The target was a small protein containing a thiamine-binding protein domain. Its binding site lay mainly on helices and a short loop, where leucines and alanines sat among charged side chains.

Target sequence: MLASFTILPFGVGEELKEHVAAVVALVADSGMDYRLGAMQTTIEGEQAEVMALIMRCHELMMERAPRVLTSITMDDRRGATGRLRGKVSDVEDVLLRGLEHE

The starting binder was an antibody Fv: VH: QVQLVQSGAEVKKPGSSVKVSCKASGGSSKYATINWVRQAPGQGLEWMGGILLNNGKTNYAQKFQGRVTITADKSTSTAYMELSSLRSEDTAVYYCARSNILKLPGDKDVDVWGQGTTVTVSS VL: QSVLTQPPSASGTPGQRVTISCSGSSSKVDFPFANWYQQLPGTAPKLLIYDFNKRASGVPDRFSGSKSGTSASLAISGLQSEDEADYYCAAKDFIGSRWVFGGGIKLTVL

Folding the sequences together gives this model.
């Protein structure tokens, strides 16, 4: 399963970026394949694991904010794997061969 | 249900090293940590360090930094803790504990503990 | 210098409600919750409560956890003789990669 999500806290004021950084650290430290985007985080793994990681990120934000809005988009293709890395690599090969963006 | 089985008791001389194993059996997610916790006779629990099973990243308590090495072998579902330059103060029961990062459907326990391994350091 | 502080001992009589405290000096984001462990003599620690107030599988409902600020509490209602044990609070980061234990508290059932 490939899934993209956003976690938006409310009522946190000026500490927003610190709370977002904590969620990003959780995703990175989980060891799941991920990619940070400008507006969302994308992860790839088994369906149950992907959903559990997103829920853990939501729970982390709930400890830091009185209200959290989490949005999830699932792109699931039966039998497919490695779609996260493949999509980015194809664009790199066409445009500039080996762009570094990790 | 995951179970952790540790290697047997060991008697060591000062200055030597000990390597304790911790084997997981039963179904388990790769999104977990193995932590090592020791307890000297009559003393409390003391965290030594841990390893993230998915990527092998380790963290060590400052007290043990430089003397402890924690590793994992995914093919055998076994974690190891090696403590070097042993002293009599290292006489303790050594526990491994597994913590799930993710709570998957059917998971019953957040933490599972091994039975402990007694290490005696004597001259 | 301990991050988590527990009283060294507590006591109660059968049927009583006992509350065991754990005070943290850490306000860091890295340690956002506490767990409680029971240790019977000669055995490994057993998880009772995780994430402040969630009961582990198979733990009787007379065990409960709560938090207030940087403090956590374990309450045991209907105290029984088999509850005589050492109790540890612990704090972990969200992924369980770093742990801190309190000094432990010996509960005696009179």
């Amino acid at each position: 399963m490939l899934a993209s999500f956003t976690i938006l806290p409310f009522g946190v004021g000026e500490e927003l970026k610190e709370h977002v950084a904590a969620v990003v650290a959780l995703v990175a430290d989980s060891g799941m394949d991920y990619r940070l985007g400008a507006m969302q985080t994308t992860i790839e793994g088994e369906q149950a694991e992907v959903m559990a990681l997103i829920m853990r990120c939501h729970e982390l934000m709930m400890e830091r904010a009185p209200r959290v809005l989490t949005s999830i988009t699932m792109d699931d293709r039966r039998g497919a794997t490695g779609r996260l890395r493949g999509k980015v690599s194809d664009v790199e090969d066409v445009l500039l061969r080996g762009l570094e963006h990790e | 249900q995951v179970q952790l089985v540790q290697s047997g008791a060991e008697v060591k001389k000062p200055g030597s090293s000990v390597k304790v194993s911790c084997k997981a059996s039963g179904g388990s997610s790769k999104y977990a940590t193995i932590n090592w916790v020791r307890q000297a006779p009559g003393q409390g629990l003391e965290w030594m360090g841990g390893i993230l099973l998915n990527n092998g990243k380790t963290n060590y308590a400052q007290k043990f930094q430089g003397r402890v090495t924690i590793t994992a072998d995914k093919s055998t579902s076994t974690a190891y803790m090696e403590l070097s330059s042993l002293r009599s103060e290292d006489t303790a029961v050594y526990y491994c504990a597994r913590s799930n990062i993710l709570k998957l459907p059917g998971d019953k326990d957040v933490d599972v503990w091994g039975q402990g391994t007694t290490v005696t350091v004597s001259s | 210098q301990s991050v988590l502080t527990q009283p060294p001992s507590a006591s109660g009589t059968p049927g009583q409600r006992v509350t065991i405290s754990c005070s943290g000096s850490s306000s860091k984001v890295d340690f956002p919750f506490a767990n409680w462990y029971q240790q019977l003599p000669g055995t490994a620690p057993k998880l009772l409560i995780y994430d402040f107030n969630k009961r582990a599988s198979g733990v009787p409902d007379r065990f409960s956890g709560s938090k207030s600020g940087t403090s956590a509490s374990l309450a045991i209602s209907g105290l029984q003789s088999e509850d005589e044990a050492d109790y540890y609070c612990a704090a972990k980061d969200f992924i369980g990669s770093r742990w801190v234990f309190g000094g432990g508290i010996k509960l005696t059932v009179l």

Binder residues carry the prefix H: (heavy chain) or L: (light chain), target residues have none, and numbering is sequential along each chain. All structures and effects on binding were computational predictions, not measurements.

## Round 1: L:Phe94Tyr

Upon L:Phe94Tyr, the complex was predicted to form more readily. In CDR-L3, the phenylalanine had rested against Leu60. Tyrosine kept that contact, reached Ala25 and Leu26, and hydrogen-bonded to Asp29, suggesting that a ring with a polar tip suited this acid-edged hydrophobic patch. The mutation was carried forward.

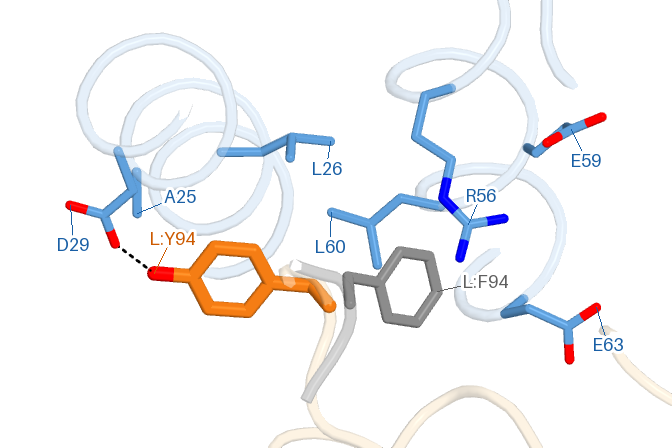
L:Phe94Tyr, with the old side chain gray, the new one orange, and target residues including Leu26, Asp29 and Leu60 blue. Throughout, dashed lines are the polar contacts of just the one model drawn; the text counts only contacts that most of the models share.

## Round 2: H:Asn54Gln

For the H:Asn54Gln variant, predicted binding strength shrank. The CDR-H2 asparagine had hydrogen-bonded to the backbone of Asp29 and Ser30, whereas glutamine only grazed Gly31 and the binder shifted. The extra methylene may have misplaced the amide, and the mutation was dropped.

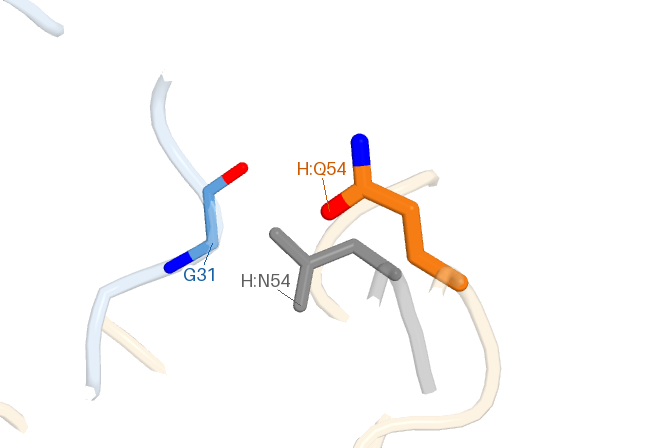
H:Asn54Gln near Gly31, with the old binder overlaid on the new pose.

## Round 3: L:Ile95Tyr

L:Ile95Tyr was predicted to be detrimental relative to the best design so far and was not kept. The CDR-L3 isoleucine had lain against Asp29, but tyrosine scarcely reached Ala25. The binder moved and lost the salt bridge from H:Lys57 to Asp29, perhaps because the ring was too bulky.

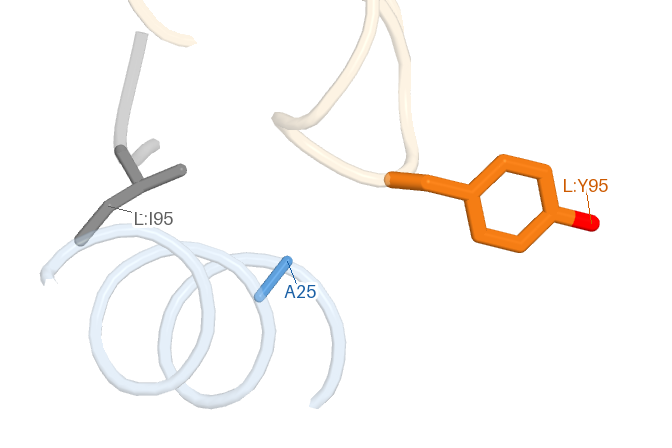
L:Ile95Tyr near Ala25, with the old binder overlaid on the new pose.

## Round 4: L:Phe33Tyr

Weaker binding was computed for L:Phe33Tyr. In CDR-L1, phenylalanine had covered Arg56, Leu60 and Glu63. Tyrosine instead hydrogen-bonded to Arg56 and Glu59 in an altered pose, and L:Pro32 also left Leu60. The polar bonds apparently did not repay the lost packing, so phenylalanine stayed.

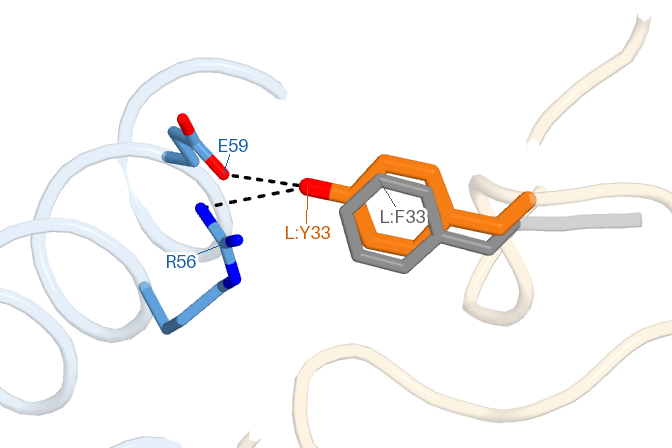
L:Phe33Tyr near Arg56 and Glu59, with the old binder overlaid on the new pose.

## Round 5: H:Asn54Tyr/H:Leu104Tyr/L:Phe33Ser

Upon H:Asn54Tyr/H:Leu104Tyr/L:Phe33Ser, the complex was expected to form far less readily. The replaced residues had engaged, respectively, the stretch from Asp29 to Gly31, Ala48 and Glu49, and the surface around Leu60. The variant could not be placed reliably on the target, so its contacts offered no explanation. It was set aside.

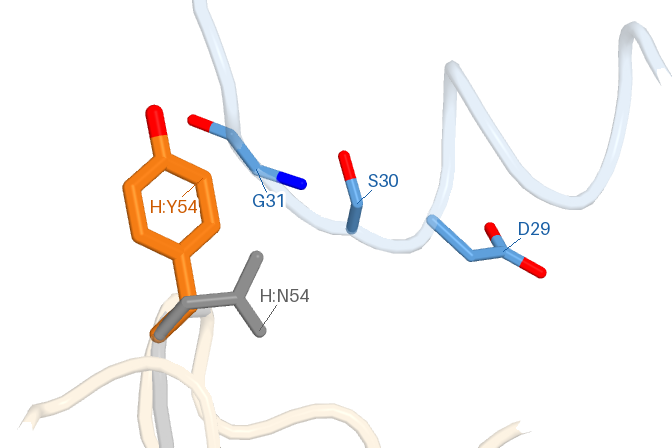
H:Asn54Tyr near Asp29, Ser30 and Gly31, with the variant overlaid on the earlier pose.

## Round 6: H:Leu104Phe

For the H:Leu104Phe variant, modelled binding strength fell. Phenylalanine preserved the CDR-H3 leucine's contacts with Ala48 and Glu49 and added Ala52. Elsewhere, however, H:Tyr31 left Ser30, H:Leu52 left Asp29 and L:Phe52 left Glu63. Accommodating the ring may have cost more than it gained, and leucine was retained.

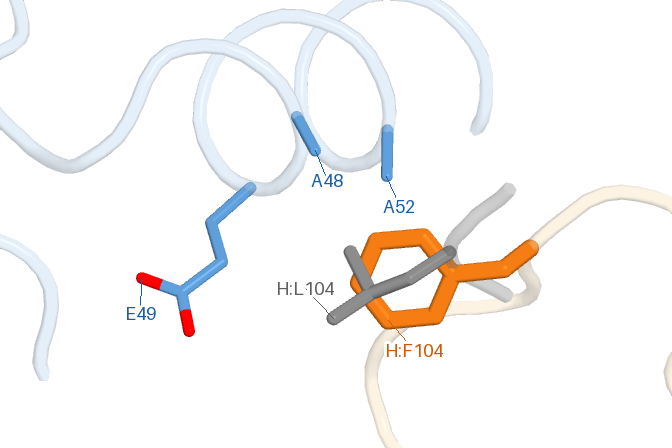
H:Leu104Phe beside Ala48, Glu49 and Ala52.

## Round 7: H:Leu104Gly

H:Leu104Gly was predicted to impair binding relative to the best design so far and was discarded. Glycine made no lasting contact, the binder shifted, and H:Leu102 lost Ala52. Together with round 6, this suggested that the surface at Ala48 and Glu49 preferred a medium-sized aliphatic side chain.

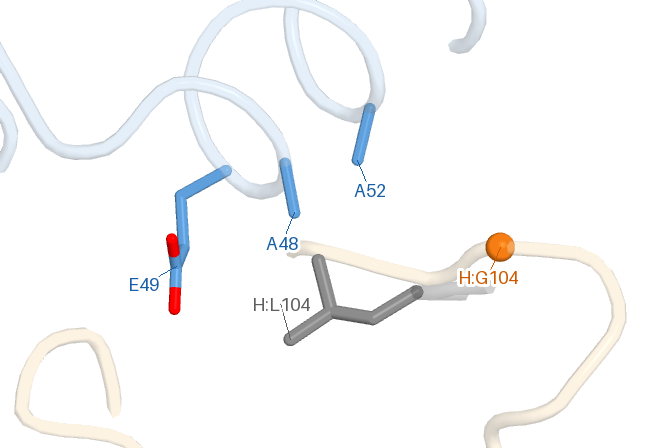
H:Leu104Gly beside Ala48, Glu49 and Ala52.

## Round 8: H:Leu104Trp/L:Phe52Tyr/L:Tyr94Arg

Much weaker binding was computed for H:Leu104Trp/L:Phe52Tyr/L:Tyr94Arg. In a changed pose, H:Trp104 touched Ala52 instead of Ala48 and Glu49, while L:Tyr52 in CDR-L2 added a hydrogen bond to Glu63. L:Arg94 gave up the tyrosine's hydrophobic patch and approached Arg64. Lost packing and charge repulsion plausibly contributed, although the mutations were not tested separately. None was kept.

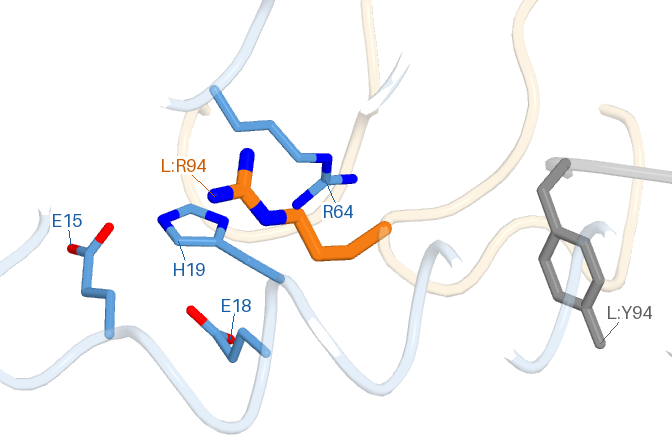
L:Tyr94Arg near Glu15, Glu18, His19 and Arg64, with the old binder overlaid on the new pose.

## Round 9: H:Tyr31Arg

Upon H:Tyr31Arg, the complex was predicted to form more readily. The CDR-H1 tyrosine had leaned on Ser30, Met32 and Glu49. As the binder repositioned, arginine kept the latter two contacts, formed a salt bridge with Glu49 and hydrogen-bonded to the Gly31 backbone. Its long, cationic side chain seemed well suited to spanning loop and acidic helix. This became the best design so far.

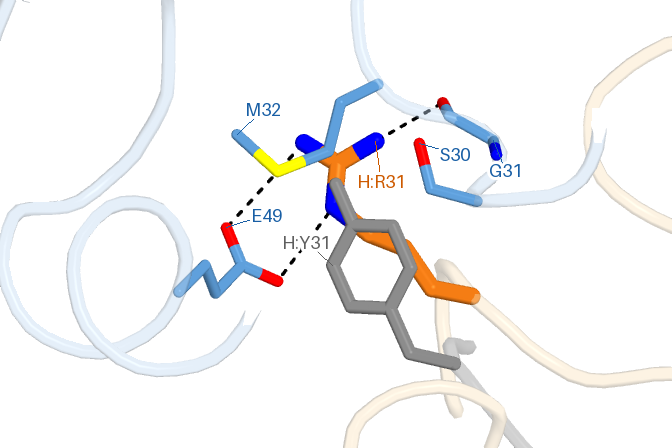
H:Tyr31Arg beside Ser30, Gly31, Met32 and Glu49.

## Round 10: H:Asn54Gln/L:Phe31Leu/L:Phe52Asn

For the H:Asn54Gln/L:Phe31Leu/L:Phe52Asn variant, predicted binding strength grew, and all three mutations were carried forward. L:Asn52 hydrogen-bonded to Glu63, which the phenylalanine had by then ceased to contact steadily. L:Leu31 remained peripheral in CDR-L1, and H:Gln54 lost the asparagine's contact with Gly31. New backbone hydrogen bonds joined L:Lys28 to Arg64 and L:Phe33 to Glu63. Since H:Asn54Gln alone had been unfavorable, the light-chain changes may have supplied the gain, but the background had also changed since round 2.

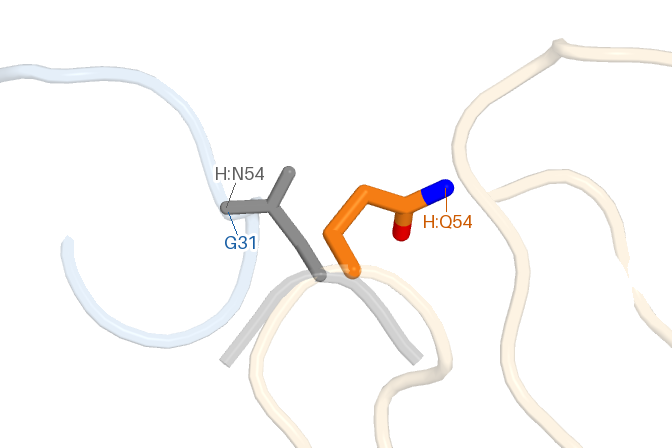
H:Asn54Gln beside Gly31.

## Round 11: H:Leu104Pro/L:Asp51Ser/L:Tyr94Asp

H:Leu104Pro/L:Asp51Ser/L:Tyr94Asp was predicted to be strongly detrimental relative to the best design so far. H:Pro104 lost Ala48 and Glu49, and L:Asp94 lost Ala22, Leu26 and Leu60. In CDR-L2, L:Ser51 reduced a salt bridge with Arg56 to a hydrogen bond. Any of these losses could have mattered, and the variant was dropped.

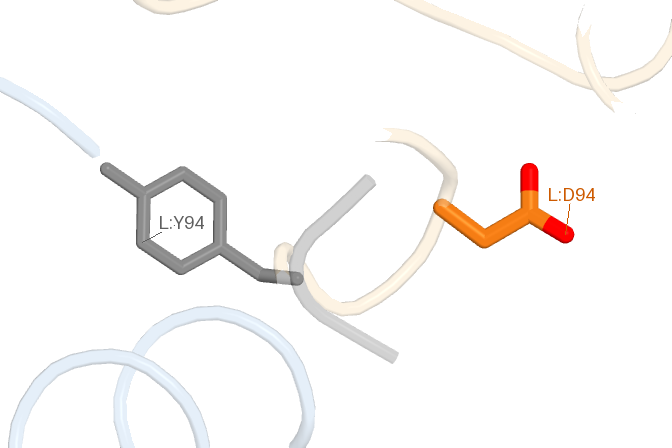
L:Tyr94Asp, with the old binder overlaid on the new pose and no target residue close enough to draw.

## Round 12: H:Arg31Tyr/L:Phe33Glu/L:Tyr94Phe

Far weaker binding was computed for H:Arg31Tyr/L:Phe33Glu/L:Tyr94Phe, which was not retained. H:Tyr31 hydrogen-bonded to Glu49 in place of the salt bridge, and L:Glu33 exchanged broad packing for a salt bridge with Arg56. The binder shifted, and L:Phe94 occupied the surface that L:Phe33 had covered. This apparently could not offset removing that ring and reversing two favorable mutations.

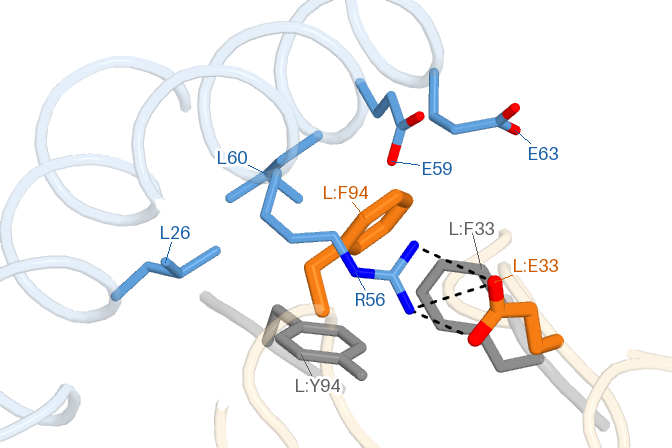
L:Tyr94Phe and L:Phe33Glu near Leu26, Arg56, Leu60 and Glu63, with the old binder overlaid on the new pose.

## Round 13: H:Ser28Thr

Upon H:Ser28Thr, the complex was expected to form about as readily. Neither side chain at this CDR-H1 position engaged the target consistently, which probably explained the tolerance. Serine stayed.

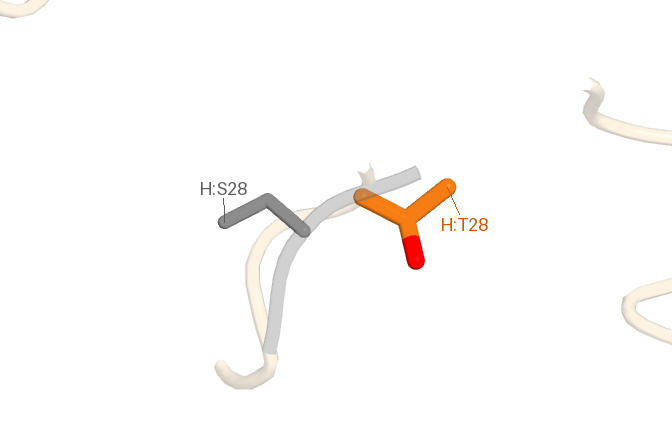
H:Ser28Thr, with no target residue close enough to draw.

## Round 14: L:Ile95Val

For the L:Ile95Val variant, modelled binding strength shrank. Isoleucine by now sat against Glu18, Ala21 and Ala22, and valine, one carbon smaller, seemed unable to reach them. The backbone hydrogen bonds gained in round 10 also disappeared. Isoleucine was kept.

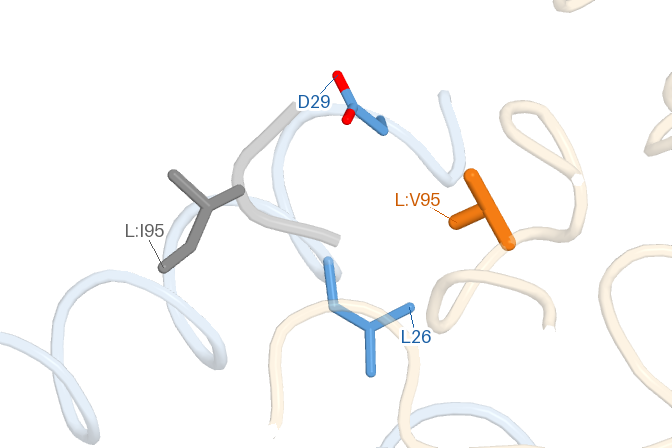
L:Ile95Val near Leu26 and Asp29, with the old binder overlaid on the new pose.

## Round 15: H:Lys57His/L:Asp30Glu/L:Lys92Arg

H:Lys57His/L:Asp30Glu/L:Lys92Arg was predicted to be highly detrimental relative to the best design so far and was discarded. H:His57, shorter and mostly uncharged, lost the CDR-H2 salt bridge with Asp29. L:Arg92 preserved the CDR-L3 bridge to that residue, and L:Glu30, like the aspartate, only brushed Arg64. The histidine was the likeliest cause, although it was not isolated and contacts elsewhere also lapsed.

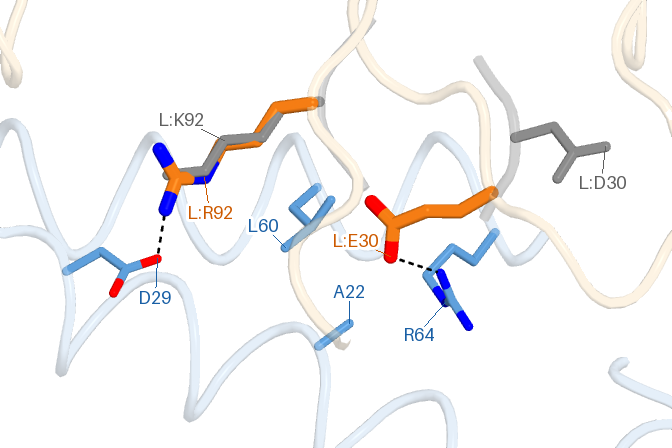
L:Lys92Arg and L:Asp30Glu with Ala22, Asp29, Leu60 and Arg64.

## The resulting design

The best design overall came from round 10 and was predicted to bind far better than the start, with a confidently modelled interface. It carried H:Tyr31Arg/H:Asn54Gln/L:Phe31Leu/L:Phe52Asn/L:Phe94Tyr.

Final sequence: VH: QVQLVQSGAEVKKPGSSVKVSCKASGGSSKRATINWVRQAPGQGLEWMGGILLQNGKTNYAQKFQGRVTITADKSTSTAYMELSSLRSEDTAVYYCARSNILKLPGDKDVDVWGQGTTVTVSS VL: QSVLTQPPSASGTPGQRVTISCSGSSSKVDLPFANWYQQLPGTAPKLLIYDNNKRASGVPDRFSGSKSGTSASLAISGLQSEDEADYYCAAKDYIGSRWVFGGGIKLTVL

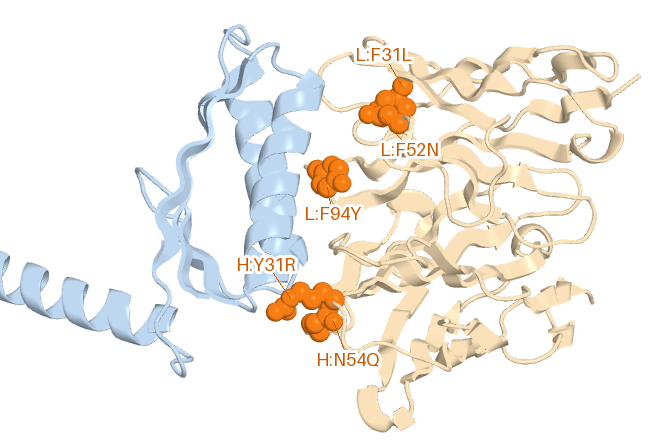
The final complex, with the target pale blue, the binder pale orange and side chains that differ from the start as orange spheres.

The predictions favored closely fitted hydrophobic contacts: L:Tyr94 on Ala22, Leu26 and Leu60, L:Phe33 along the helix around Leu60, L:Ile95 against Ala21 and Ala22, and H:Leu102 and H:Leu104 between Ala48 and Leu53. Around these they favored complementary charges, most clearly H:Arg31 opposite Glu49. The model also paired H:Lys57 and L:Lys92 with Asp29, L:Asp51 with Arg56, and L:Asn52 and the framework residue L:Lys67 with Glu63, though none of these was tested alone.

Single mutations argued against phenylalanine or glycine at H:104, tyrosine or valine at L:95, and an added hydroxyl at L:33. Less directly, the combined variants argued against placing a charge at L:33 or L:94, or giving up the salt bridges to Asp29 and Arg56.